# Designing a nanobody against a WYL domain-containing protein

The target is a WYL domain-containing protein from Companilactobacillus.

Target sequence: MQKIQNDYEKNYHDIKFECTLTKLGVELFYKNNYPNMYLKKVNKVYYLYGGYNQEEFDYMVQYLITLGNNVKINYPQELKDAYLAELKRIIAQY

Starting nanobody, numbered sequentially and not by an antibody scheme: QVQLVESGGGLVQAGGSLRLSCAASGITISKLTMAWYRQDPGKQRALVARIFDDGFIIYDDSVKGRFTISRDNAKNTVHLQMNSLKPEDTAVYYCNADDDDVDEDYWGQGTQVTVSS

Predicted starting complex, target first:
């Protein structure tokens, strides 16, 4: 029952994601970060991870696009698929 | 000397459950990133679940909703609760600890999980 109020806060950012970044990706993140994203070096690799909700999904994808080839999306598959679809749309403009 | 010792593996029928434990000695895990990996024959180890040092948890998509990673700081132990097991979950499971302060990571010996149909 303590979880009802805390669950409301968590449920707004309930979808967990994980990416890896290049060194330049880390610099770009520090210059223009996004809410509920955290950075940690694990096994000599830079991880960007956190939570988002469905309302943020499109903004989340747009933000990750700004990182360019300095981000690799590991989880979830839905986010990776949306990111790749947006890249295809960008490519199709040319 | 740092040791990670996995236990709790074994043979179980599909649909069953197992609870893996990873007991650490020689290092305090409360502020480490801990993970469970699996290894299939002839393949590289693949992530199953990670719990970051801040408590954030990520699961591989194939186990999300079925497996739960947890940390017991009082016992210096990490667990993997494996529910609704499938034959595809058959693998050797390894515990991993990352100590970024000394740029070292540690691995257990592995524990076999076999899920029969």
């Amino acid at each position: 029952m303590q979880k009802i109020q805390n669950d409301y806060e968590k449920n707004y950012h309930d979808i967990k994601f994980e990416c890896t970044l290049t060194k330049l990706g880390v610099e770009l993140f520090y210059k223009n970060n996004y809410p509920n994203m955290y950075l940690k070096k694990v096994n000599k690799v830079y991880y960007l991870y956190g939570g988002y909700n469905q309302e943020e999904f499109d903004y989340m994808v747009q933000y990750l696009i700004t990182l360019g080839n300095n981000v690799k999306i590991n989880y979830p598959q839905e986010l990776k698929d949306a990111y790749l679809a947006e890249l295809k749309r960008i490519i199709a403009q040319y | 000397q740092v040791q990670l010792v996995e236990s709790g593996g074994g043979l179980v029928q599909a649909g069953g459950s197992l609870r893996l434990s990873c007991a650490a000695s020689g290092i305090t895990i409360s502020k480490l990133t801990m993970a469970w990996y699996r290894q299939d024959p002839g393949k590289q180890r693949a992530l199953v679940a990670r719990i970051f040092d801040d408590g954030f948890i990520i699961y591989d998509d194939s186990v999300k909703g079925r497996f739960t990673i947890s940390r017991d700081n009082a016992k210096n132990t990490v667990h993997l609760q494996m529910n609704s097991l499938k034959p595809e979950d058959t693998a050797v499971y390894y515990c991993n600890a990352d100590d970024d302060d000394v740029d070292e990571d540690y691995w257990g010996q592995g524990t076999q999980v076999t899920v029969s149909s």

Every structure here, and every gain, loss or tie, is a computed estimate and not a measurement.

## The end of CDR3

Round 1 makes D105Q in the starting design, and predicted affinity falls. The binder's D105 rests against the target's N43, whereas glutamine finds no lasting partner and the nanobody docks differently. The short, charged side chain may help position this loop, and it stays.

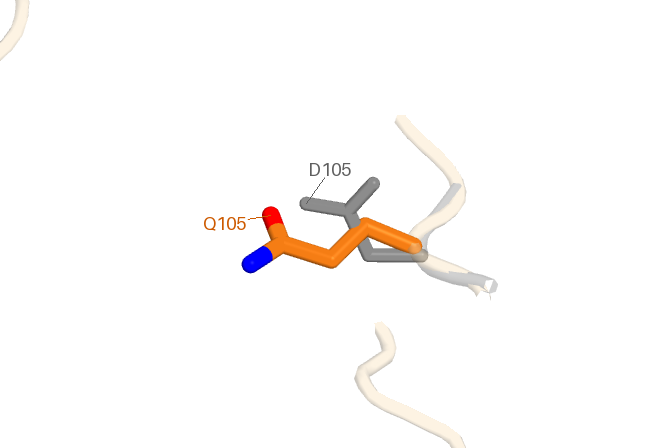
D105Q, with the old binder laid onto the new pose and no target residue near enough to draw; close-ups show old side chains in gray, new ones in orange and target residues in blue. The close-ups each come from a single predicted structure, whose polar contacts are dashed; the discussion ignores those that don't recur across predictions.

## CDR2 and the target's strands

Round 2 tries I57E, and the design ranks higher. Both side chains only graze the target's K16. Elsewhere, the binder's D98 loses its hydrogen bond to the backbone of target N43, while D100 and D105 come away from the target's K41 and N43. These contacts do not explain the gain, but I57E enters the running best.

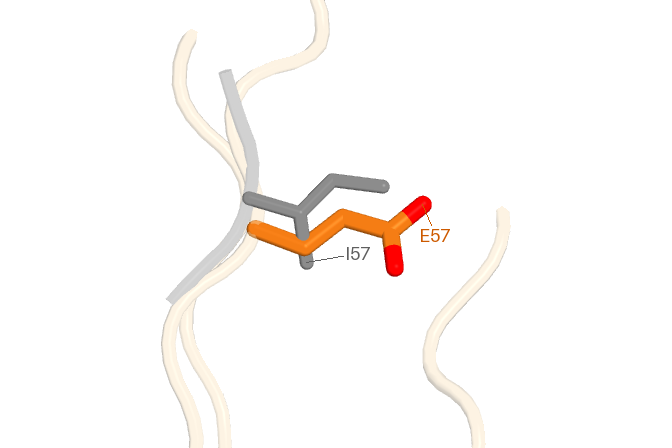
I57E, with no target residue close enough to be drawn.

In round 3, F56W has a negative predicted effect. Tryptophan lies against the target's K16, Y49 and G50, just as phenylalanine does. However, the binder's I58 loses touch with target K16 and F17, and its framework residue L47 leaves target Y75. The bulkier ring may disturb nearby packing, at a cost that gains by the binder's F52, D98 and D100 do not repay.

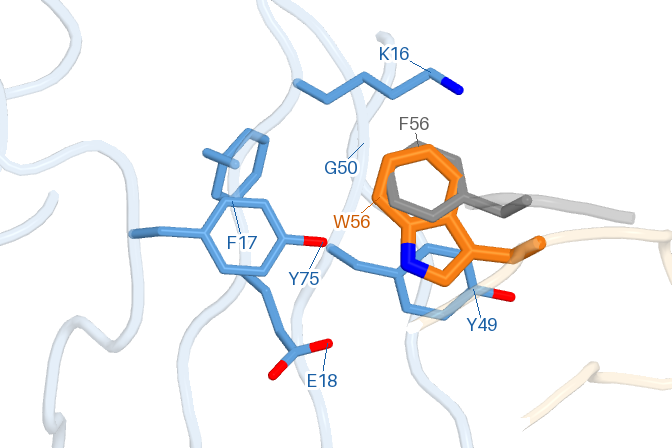
F56W beside the target's K16, F17, E18, Y49, G50 and Y75.

With F52I in round 4, predicted affinity falls sharply. The binder's F52 sits against the target's V42, Y47 and Y49, and with isoleucine no reliable binding mode emerges. A flat aromatic ring probably covers this tyrosine-rich patch in a way that a branched aliphatic side chain cannot.

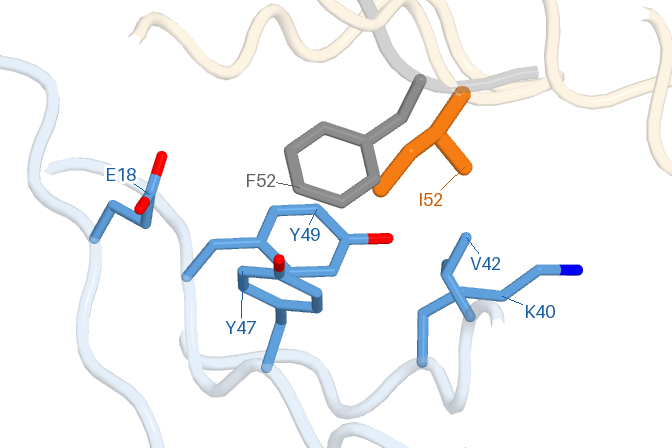
F52I among the target's E18, K40, V42, Y47 and Y49.

Round 5 tests I58L, which ranks far lower. The binder's I58 nestles against the target's K16, F17, E18 and Y75, while the leucine variant cannot be placed with confidence. The two residues are isomers, so shape is the likely issue: isoleucine branches next to the backbone, which also suits an extended strand.

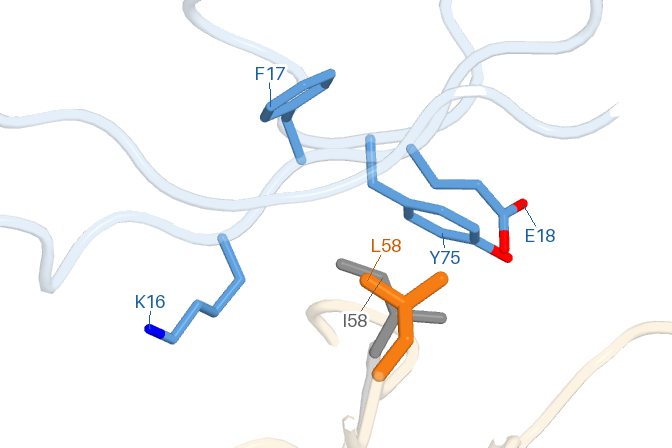
I58L with the target's K16, F17, E18 and Y75.

Round 6 introduces D54M, and the predicted effect is negative. The binder's D54 both touches and hydrogen-bonds to the target's Y49, but methionine merely brushes it. The binder's D61 also slips off target P76. Although F52, D98 and D100 gain contacts, a good acceptor for the tyrosine hydroxyl appears to be worth more.

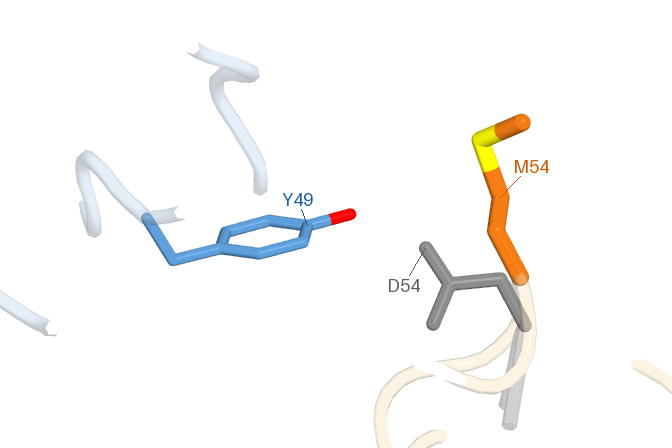
D54M next to the target's Y49.

Round 7 pairs F52V/D99Y, and predicted affinity falls steeply. Beforehand, the binder's F52 covers target V42, Y47 and Y49, and D99 in CDR3 has no stable partner. Afterwards there is no trustworthy pose. Losing the ring is the likelier cause given round 4, though the two mutations are not separated here.

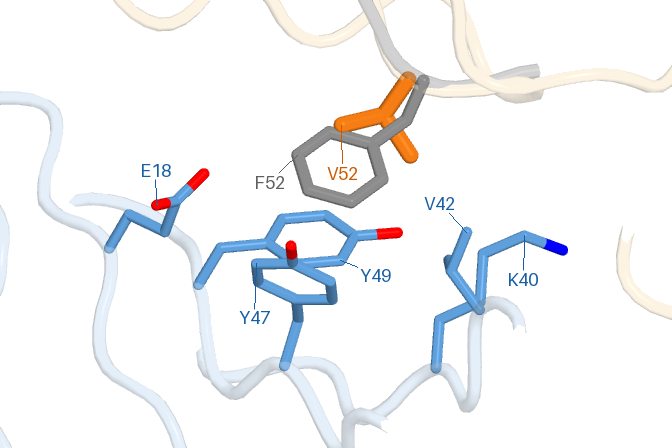
F52V, with the variant laid onto the earlier design's pose, near the target's E18, K40, V42, Y47 and Y49.

For F56I in round 8, the predicted effect is positive. Isoleucine keeps the contacts with target K16 and Y49 and trades G50 for Y38. The binder's F52 now reaches target K40, and D98 and D105 regain their hold on target N43. Together with the tryptophan result, this suggests that a compact hydrophobic side chain lets the interface settle better. The running best becomes I57E/F56I.

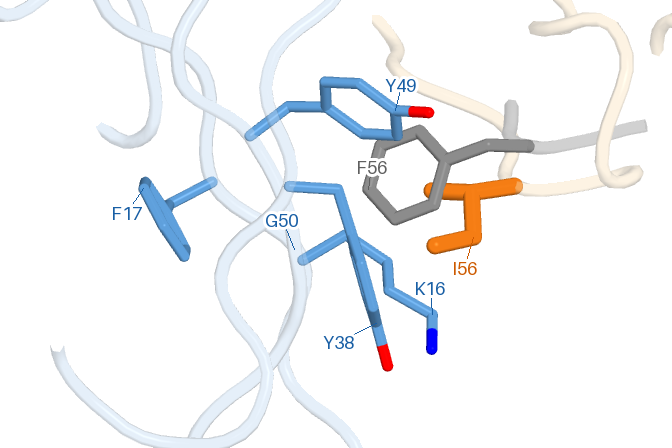
F56I among the target's K16, F17, Y38, Y49 and G50.

Round 9 makes I58A, and the design ranks much lower. The binder's I58 spans the target's K16, F17, E18 and Y75, but with alanine the docking becomes uncertain. A lone methyl group presumably leaves too much of that space empty.

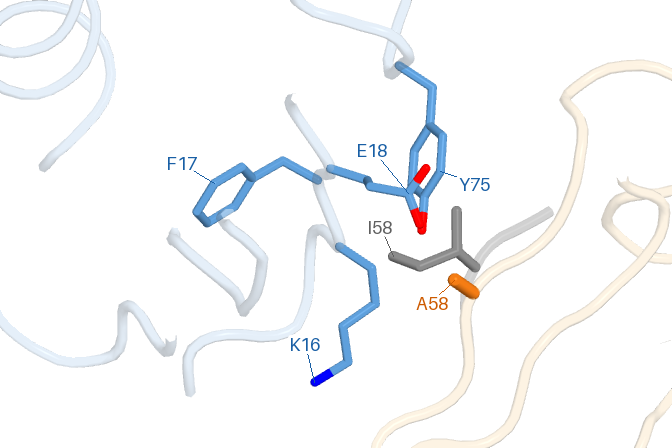
I58A facing the target's K16, F17, E18 and Y75.

Round 10 brings back I58L, now alongside I56, and predicted affinity falls a long way. Isoleucine's fit against target K16, F17, E18 and Y75 again gives way to an unreliable pose. The position seems to need both the bulk and the branching of isoleucine, with either neighbor at 56.

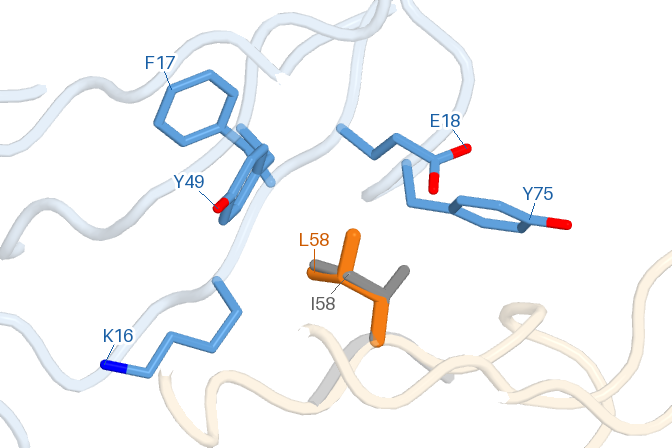
I58L near the target's K16, F17, E18, Y49 and Y75.

## CDR3 and the target's K41 to K44 stretch

In round 11, D98T ranks lower. Threonine still lies against the target's V42 and N43 but lacks the aspartate's hydrogen bond to the N43 backbone. The binder's D105 picks up a hydrogen bond to N43, while its F52 loses target K40. The carboxylate at 98 plausibly tethers CDR3 better than a shorter hydroxyl side chain does.

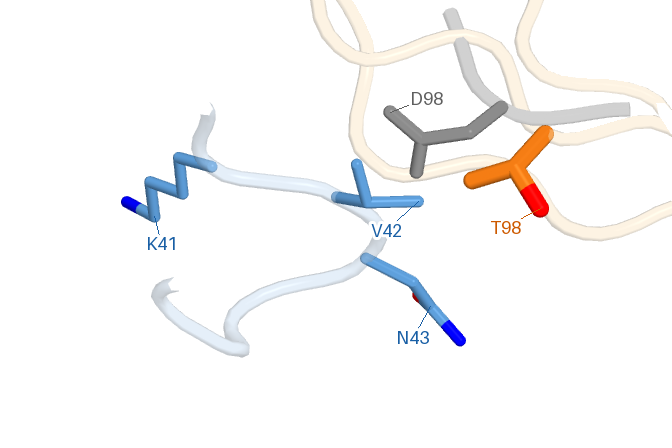
D98T beside the target's K41, V42 and N43.

The predicted effect of D103S, in round 12, is negative. The binder's D103 leans on the target's K44, whereas serine makes no persistent contact. With target K41 also close, a negative charge probably suits this spot even without a formal salt bridge.

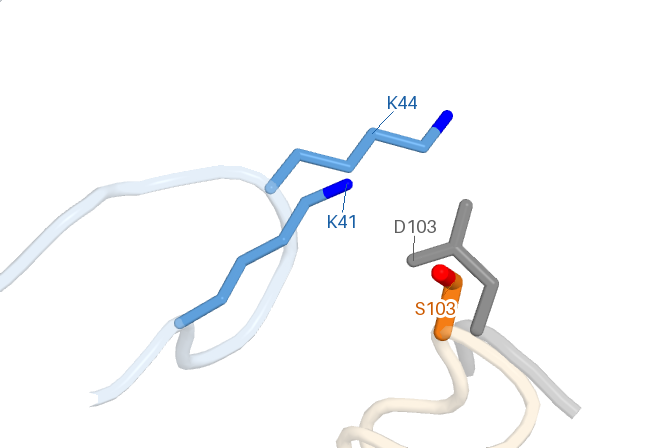
D103S near the target's K41 and K44.

Round 13 combines E57A/D105A, and predicted affinity is essentially unchanged. The binder's position 57 skims target K16 as before, and position 105 goes from resting on target N43 to hardly meeting it. Neither carboxylate looks essential, unless opposing effects cancel. The loss in round 1 may therefore owe more to adding glutamine than to removing aspartate. The running best keeps E57 and D105.

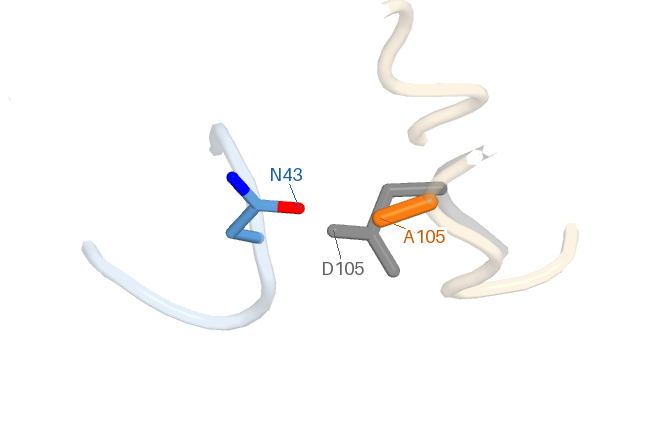
D105A next to the target's N43.

## CDR2 and CDR1

Round 14 tries D53M, and the predicted effect is strongly negative. The binder's D53 forms a salt bridge with the target's K40, which methionine scarcely reaches. A new salt bridge between binder D103 and target K41 does not make up for it, suggesting that the charge pair at K40 is an important anchor.

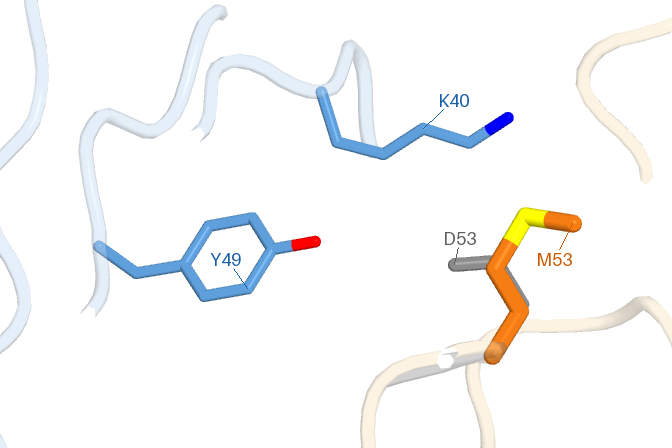
D53M with the target's K40 and Y49.

With Y59R in round 15, predicted affinity falls. Tyrosine and arginine alike make only glancing contact with the target's Y75, so the contacts offer no explanation. The tyrosine may support the nanobody's own fold, or added positive charge may be unwelcome near a lysine-rich surface.

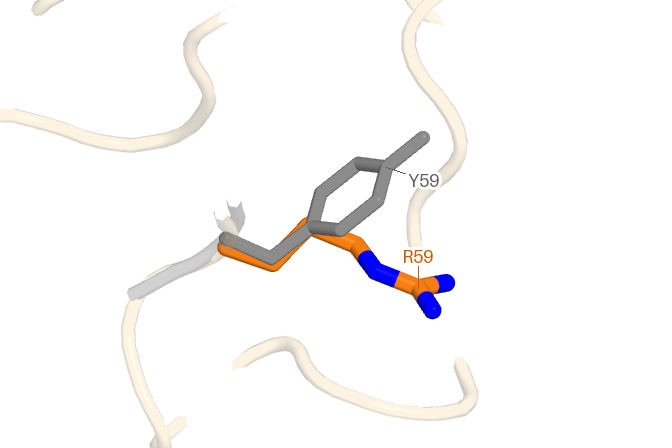
Y59R, with no target residue close enough to be drawn.

Round 16 makes K31D/F52Y, and the design ranks higher. The binder's position 31, in CDR1, has no regular partner before or after. Y52 keeps the ring against target K40, V42 and Y49, gives up Y47, and adds a hydrogen bond to target E18. The binder's Y37 and N96 now hydrogen-bond to target N43, and D103 exchanges its packing on target K44 for a salt bridge with K41. The new hydroxyl is an appealing explanation, but the charge reversal could also help, and neither mutation is tested alone. Both join the running best.

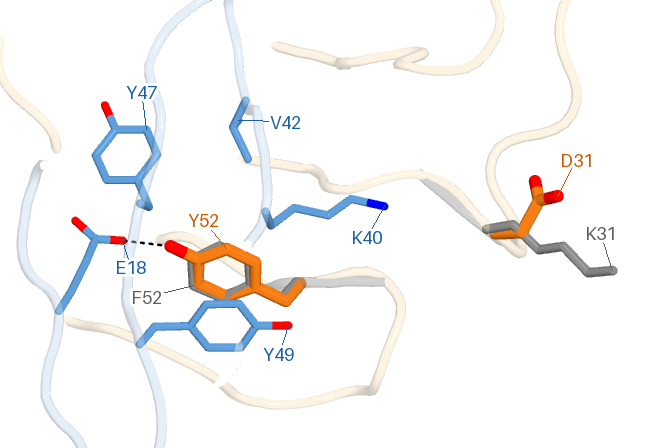
F52Y and K31D, with the target's E18, K40, V42, Y47 and Y49.

## The whole interface

The best design overall carries K31D/F52Y/F56I/I57E. It ranks far higher than the starting nanobody, and its interface is predicted with confidence.

Final sequence: QVQLVESGGGLVQAGGSLRLSCAASGITISDLTMAWYRQDPGKQRALVARIYDDGIEIYDDSVKGRFTISRDNAKNTVHLQMNSLKPEDTAVYYCNADDDDVDEDYWGQGTQVTVSS

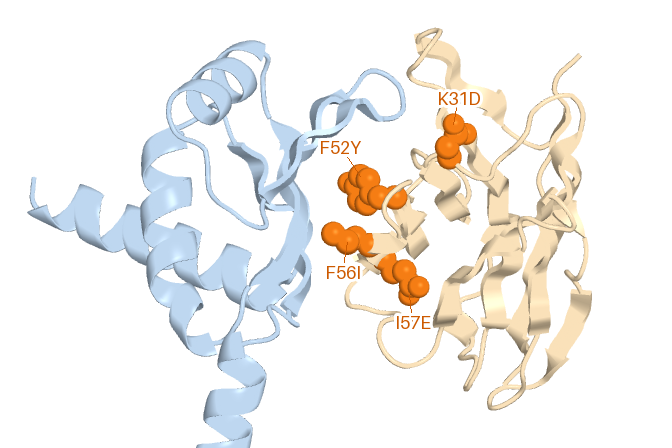
The final complex, with the target in pale blue, the binder in pale orange and side chains that differ from the start as orange spheres.

The predictions favor a binder that lays CDR2 across the target's strands. Binder position 52 wants an aromatic ring over target V42 and Y49, with tyrosine also able to reach E18. Position 58 wants isoleucine against target K16, F17, E18 and Y75, and position 56 does best with compact isoleucine beside target Y38 and Y49.

Around this core, the predictions favor aspartates: D53 for the target's K40, D54 for its Y49, D98 for its N43 backbone and D103 for its K41 and K44. In the final model, the binder's D100 and D105 also pair with target K40 and K44. Binder R50 pairs with target E18, and framework residues L47, D60 and D61 meet the target's Y75 to Q77, although those four positions and D100 are never varied.

The changes to avoid in the binder, on these predictions, are an aliphatic residue at 52, leucine or alanine at 58, and methionine at 53, which cost the most. Tryptophan at 56, arginine at 59, glutamine at 105 and the neutral replacements tried at 54, 98 and 103 are also disfavored.